User: The target is an Hpt domain-containing protein from Hyphomicrobiales: MASAAVLEIEDHMNPHAVQPQASGRPVDLVHLSRFTLGDDKLQREVLQLFRVQANLFLERLESAGDVTKWHEAAHTIKGSARGIGAWSVAKAAEGAEQLNGPASQRAAEALDALRSAVCDATKYIDRLLAEH
The starting antibody Fv is: VH: EVQLQQSGVELVRAGSSVKMSCKASGYDFTDHAMNWVKQRPGQGLEWIGYNYPKKGEIAYNEKFKGKTTLTVDKSSSTAYMQLRSLTSEDSAVYFCARERNVLGVPGLGYWGQGTTLTVSS VL: DIQMTQIPSSLSASLGDRVSISCRASQDTIYPANWYQQKPDGTIKLLIYFAQLLRSGVPSRFSGSGSGTDYSLTISNLEQEDIATYFCQQYYGPPWTFGGGTKLEIK
Where do they meet?

Reply: Mainly on a helical face, with hydrophobic F35, V46, L49, F50, L56 and I84 alongside E45, Q53 and R60, and at a loop carrying E8, E10 and D11. Antibody residues are marked HC or LC and numbered sequentially along each chain; unmarked residues are the target's. All structures and binding effects here are computed estimates, untested by experiment.

User: The first step is LC D28G/Y49F/F50Y. LC D28 pairs with R60, framework LC Y49 touches L49, and LC F50 in CDR-L2 covers L49, V52, Q53 and L56. What happens?

Reply: Predicted affinity is lower, so the start remains the baseline. LC Y50 adds a hydrogen bond to Q53 and LC F49 reaches E45, but glycine forfeits the R60 salt bridge, which may outweigh those gains.

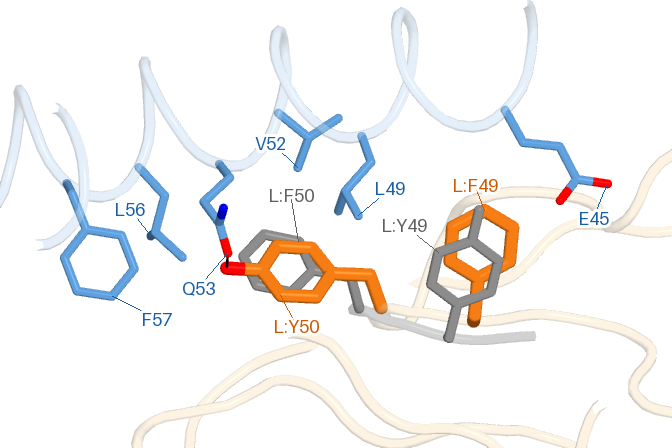
LC F50Y and Y49F near E45, L49 and Q53, with old side chains gray, new ones orange and target residues blue. These views use one predicted model apiece and draw its polar contacts as dashes; some don't hold up in repeat predictions, and the text doesn't count them.

User: And HC N101R/G107F in CDR-H3? HC N101 grazes A5 and E8, while HC G107 has no stable contact.

Reply: The modelled interface improves, and this becomes the baseline. Neither residue gains contacts, so the cause is unclear; arginine may simply suit the acidic loop.

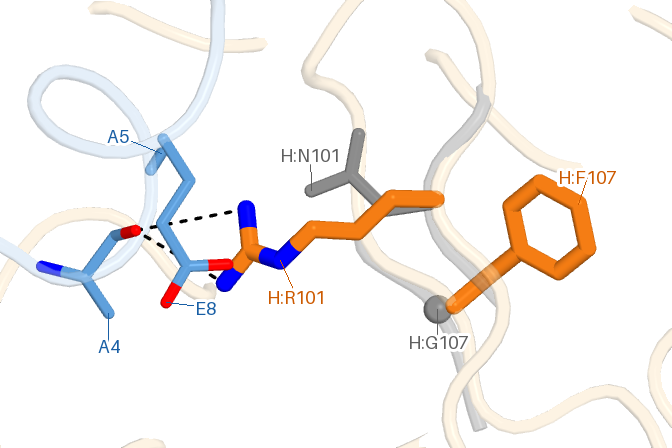
HC N101R and G107F near A4, A5 and E8.

User: What about HC K55T with LC I30F/S56R? HC K55 pairs with D11, LC I30 lies against F57, and LC S56 brushes K41 and E45.

Reply: They are predicted to be neutral and are not kept. The pose shifts, LC F30 reaches E72, and LC R56 pairs with E45 but approaches positive K41. Losing the D11 salt bridge may offset the gains.

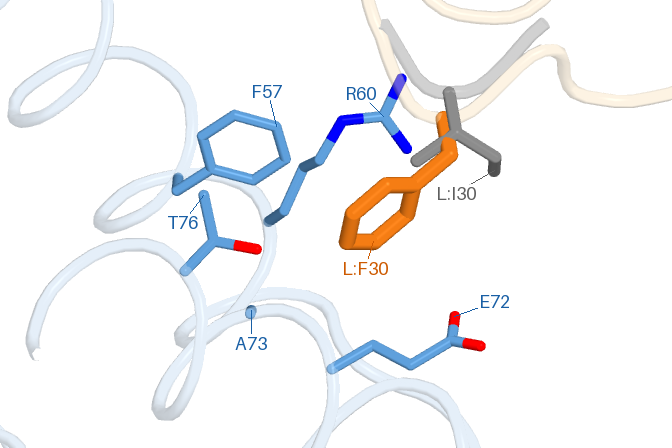
LC I30F near F57, R60 and E72.

User: Next is HC L103W with LC I30Y. HC L103 in CDR-H3 nestles among M13, F35, V46, L49, F50, S80, G83 and I84, its backbone hydrogen-bonded to Q53. LC I30 touches F57.

Reply: This variant is predicted to bind worse. LC Y30 adds hydrogen bonds to E72 and T76, and tryptophan keeps most of the pocket contacts, but the pose moves and both the Q53 bond and the R60 salt bridge disappear. The indole may be too bulky.

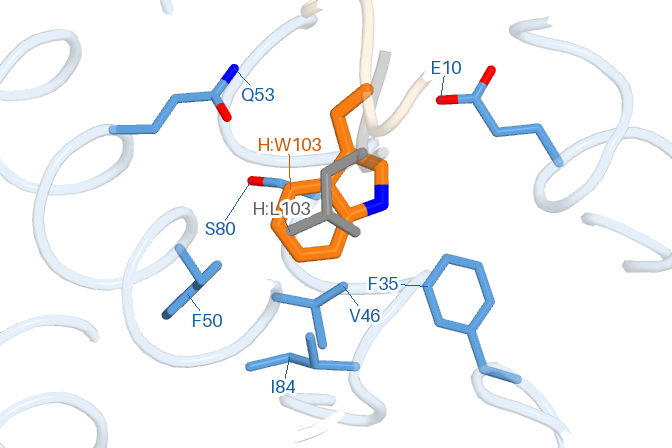
HC L103W among F35, V46, F50, Q53 and I84.

User: How does LC F50N/Y92A fare? LC F50 covers the patch around V52, and the LC Y92 backbone bonds to S3.

Reply: The modelled interface deteriorates sharply, leaving no reliable pose to inspect. Small, polar asparagine is plausibly a poor cover for that hydrophobic patch, though the alanine may contribute.

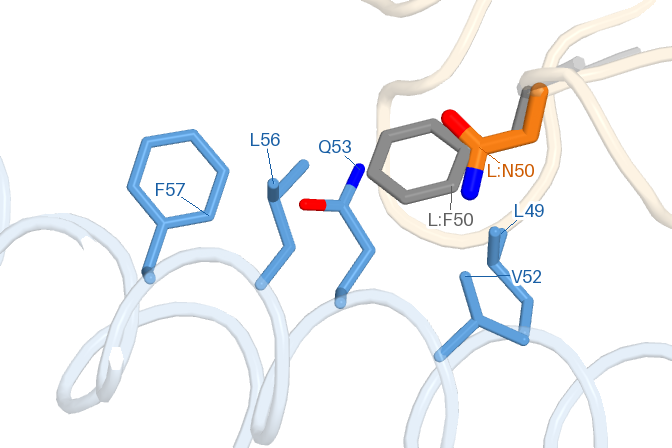
LC F50N near L49, V52, Q53 and L56.

User: And LC Y49M/Y91F? LC Y49 now only skims E45 and L49, and LC Y91 skims A5.

Reply: These substitutions are predicted to weaken binding. Neither new residue holds a contact, and the shifted pose loses hydrogen bonds to T76 and S3. The tyrosines may help position their neighbours.

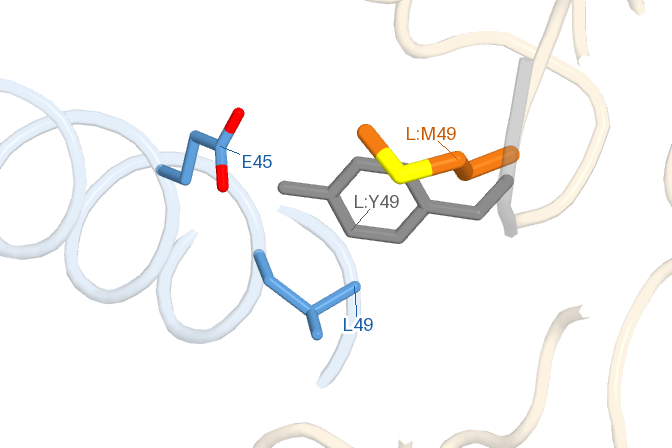
LC Y49M near E45 and L49.

User: Suppose LC Y49R/L53M/Y91F instead, changing those same lightly touching tyrosines plus LC L53, which rests on Q48 and L49?

Reply: Predicted affinity is far lower, and the placement is uncertain. Arginine might be expected to suit E45, but its charge could be awkward beside L49. No single substitution can be blamed.

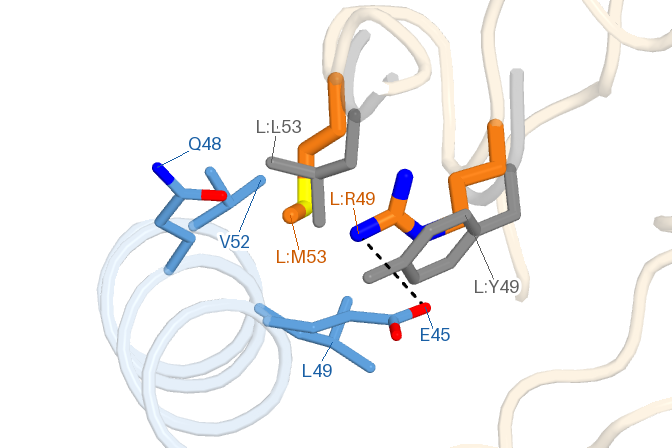
LC L53M and Y49R near E45, Q48, L49 and V52.

User: What of HC L103F with LC F50L/Y92A, altering the pocket leucine, the ring over V52 and the residue bonded to S3?

Reply: They are predicted to be strongly deleterious, with no dependable pose. Leucine and phenylalanine are both hydrophobic, so shape may matter at these sites.

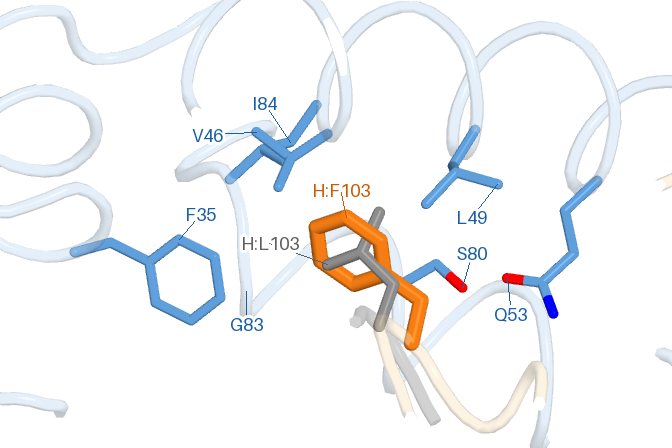
HC L103F among F35, V46, L49 and I84.

User: And HC L103F/G104S with LC Y49D? Beside the pocket leucine, HC G104 grazes A5, I9 and M13; LC Y49 skims E45 and L49.

Reply: This is predicted to bind much worse, and no convincing complex emerges. Phenylalanine could crowd the pocket, serine could restrict the loop, and aspartate could repel E45.

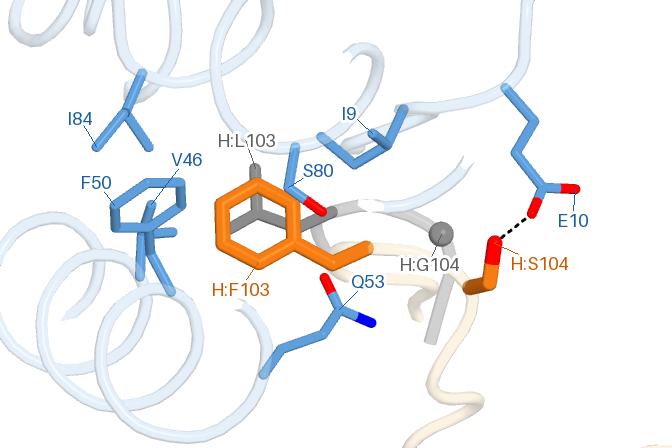
HC L103F and G104S near I9, V46, F50 and Q53.

User: Then HC R101F with LC Y49T/Y92W? HC R101 brushes A5 and E8, LC Y49 brushes E45 and L49, and LC Y92 bonds to S3.

Reply: Predicted affinity is about unchanged, so the baseline stays. HC F101 settles against A5, E8 and H12, and LC R55 pairs with E45, but LC T49 makes no lasting contact and the S3 bond goes. These may cancel, and positive charge at HC 101 seems dispensable.

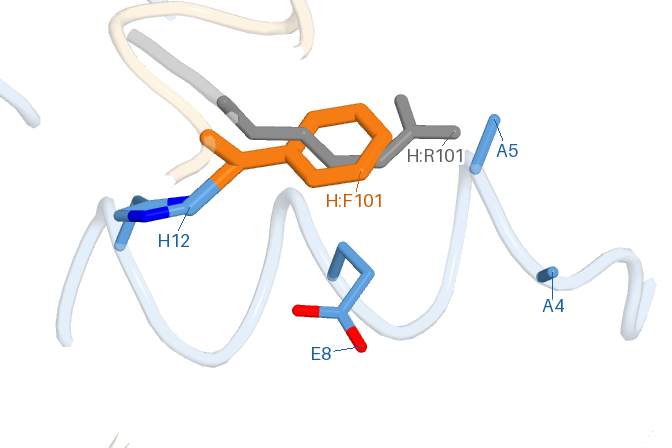
HC R101F near A5, E8 and H12.

User: What does HC K55R with LC Y92D do to the D11 salt bridge and the S3 hydrogen bond those positions make?

Reply: The modelled interface deteriorates. Both interactions vanish as the pose shifts, as does the R60 salt bridge, which probably explains the decline. Keeping a charge does not guarantee keeping its pairing.

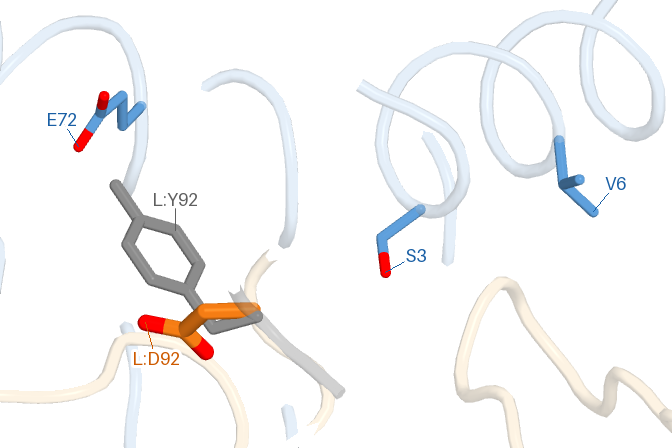
LC Y92D near S3, V6 and E72.

User: How about HC L103Y with LC Q52E/W96I? HC L103 fills the pocket, LC Q52 touches V52, and LC W96 has no regular target contact.

Reply: They are predicted to weaken binding greatly, and the pose is unresolved. A large ring with a polar hydroxyl may fit the pocket badly, though losing LC W96 could also disturb the antibody itself.

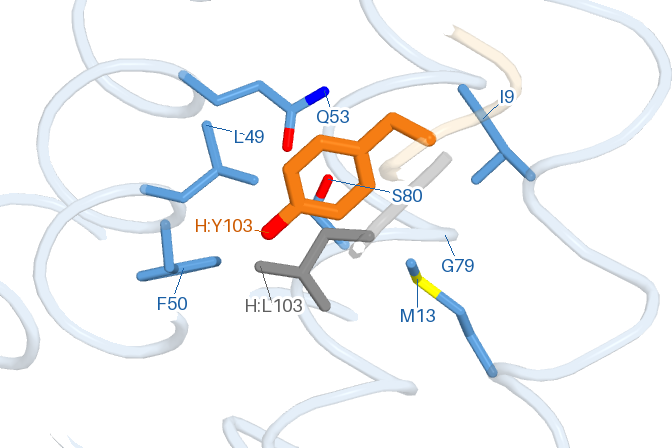
HC L103Y, overlaid on the baseline pose, near M13, L49, F50 and Q53.

User: And LC I30E/Q52E/L53V? These positions touch F57, V52, and Q48 with L49, respectively.

Reply: The set is predicted to be beneficial and becomes the baseline. LC E30 bonds to R60 through its backbone, LC E52 stays on V52, and LC V53 covers L49 and V52. LC Y49 and LC R55 gain a hydrogen bond and a salt bridge to E45, perhaps outweighing the lost pairing of LC D28 with R60.

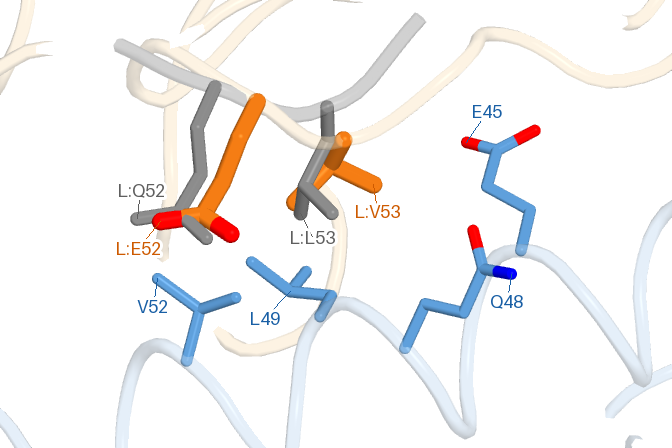
LC L53V and Q52E near E45, Q48, L49 and V52.

User: Next comes HC L103E with LC F50L/G93D: the pocket leucine, the ring over V52, and a glycine without steady contacts.

Reply: Predicted affinity is much lower, with no trustworthy pose. Burying a carboxylate among hydrophobic residues is a likely cost, and LC L50 may cover its patch less well.

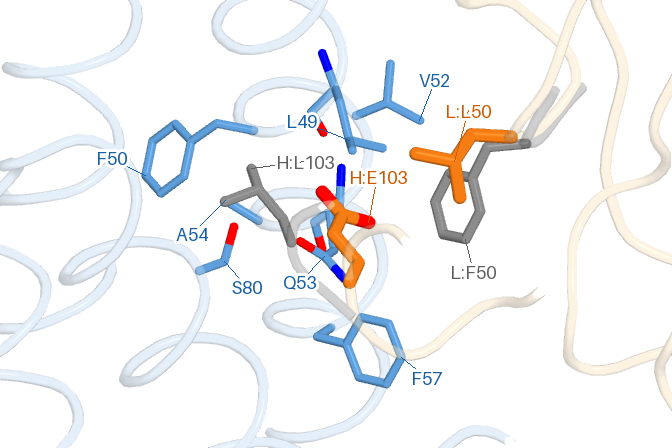
HC L103E and LC F50L, overlaid on the baseline pose, near L49, F50, V52 and Q53.

User: What about HC G26L/Y52K/V102L? HC G26 in CDR-H1 has no stable contact, HC Y52 in CDR-H2 grazes E10, and HC V102 rests on L49.

Reply: They are predicted to strengthen binding, giving a new baseline. HC L26 skims A4 and V6, HC K52 holds no contact, and HC L102 lightly touches D11, L42, E45, V46 and L49. The benefit may be indirect: in the shifted pose, HC R98 pairs with E8 and HC V2 lies against it.

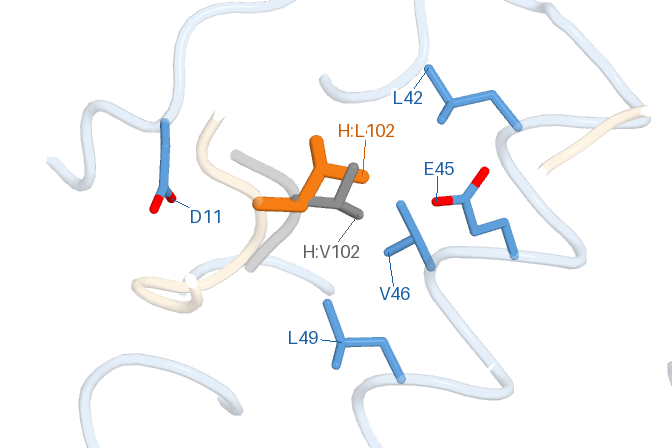
HC V102L near D11, L42, E45, V46 and L49.

User: And HC L103Y with LC T29D/E30Q? The pocket leucine's backbone now bonds to D11 and Q53. LC T29 grazes R60, while LC E30 bonds to R60 and pairs with K69, close to E72.

Reply: The variant is predicted to bind far worse, without a credible pose. Tyrosine may overfill the pocket, and glutamine cannot keep the K69 salt bridge.

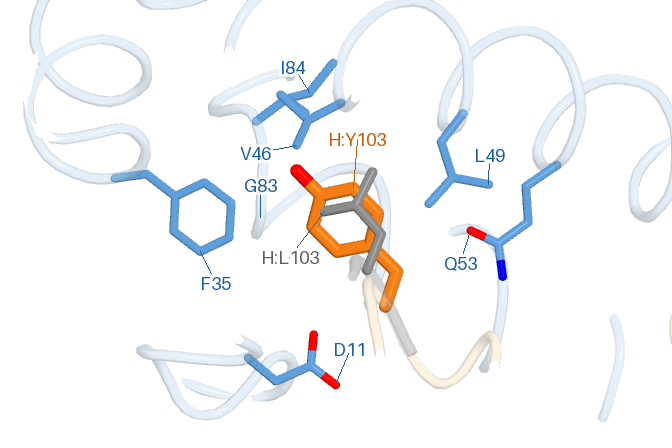
HC L103Y near F35, V46, L49, Q53 and I84.

User: Which design is best overall?

Reply: The one carrying HC G26L/Y52K/N101R/V102L/G107F and LC I30E/Q52E/L53V, whose predicted affinity is far higher than the start's, with a confidently modelled interface: VH: EVQLQQSGVELVRAGSSVKMSCKASLYDFTDHAMNWVKQRPGQGLEWIGYNKPKKGEIAYNEKFKGKTTLTVDKSSSTAYMQLRSLTSEDSAVYFCARERRLLGVPFLGYWGQGTTLTVSS VL: DIQMTQIPSSLSASLGDRVSISCRASQDTEYPANWYQQKPDGTIKLLIYFAEVLRSGVPSRFSGSGSGTDYSLTISNLEQEDIATYFCQQYYGPPWTFGGGTKLEIK

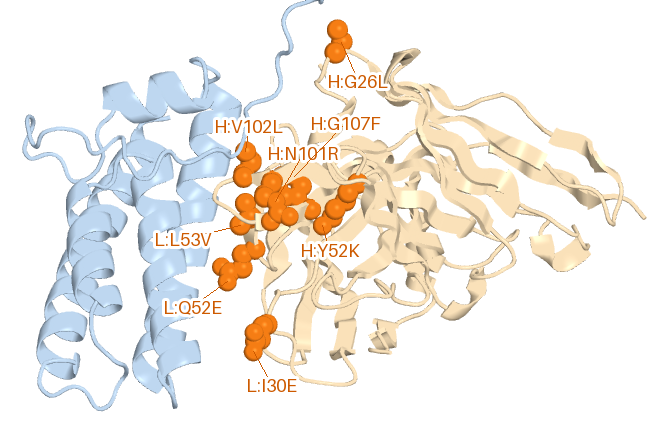
The final complex, with the target pale blue, the antibody pale orange and changed side chains as orange spheres.

User: What does this target want from a binder?

Reply: The predictions favor leucine at HC 103, in the pocket lined by F35, V46, L49, F50 and I84, and phenylalanine at LC 50, over V52, Q53 and L56. Small hydrophobic residues at HC 105 and LC 53 cover L49. Around this core, they favor arginines at HC 98 and HC 100 for E8, LC Y49, R55 and S56 for E45, and glutamate at LC 30 near R60 and K69.

They disfavor aromatic or acidic residues at HC 103 and replacements of LC F50. Every variant changing either position is predicted to bind worse, although each carries other substitutions too, so individual effects remain inferences.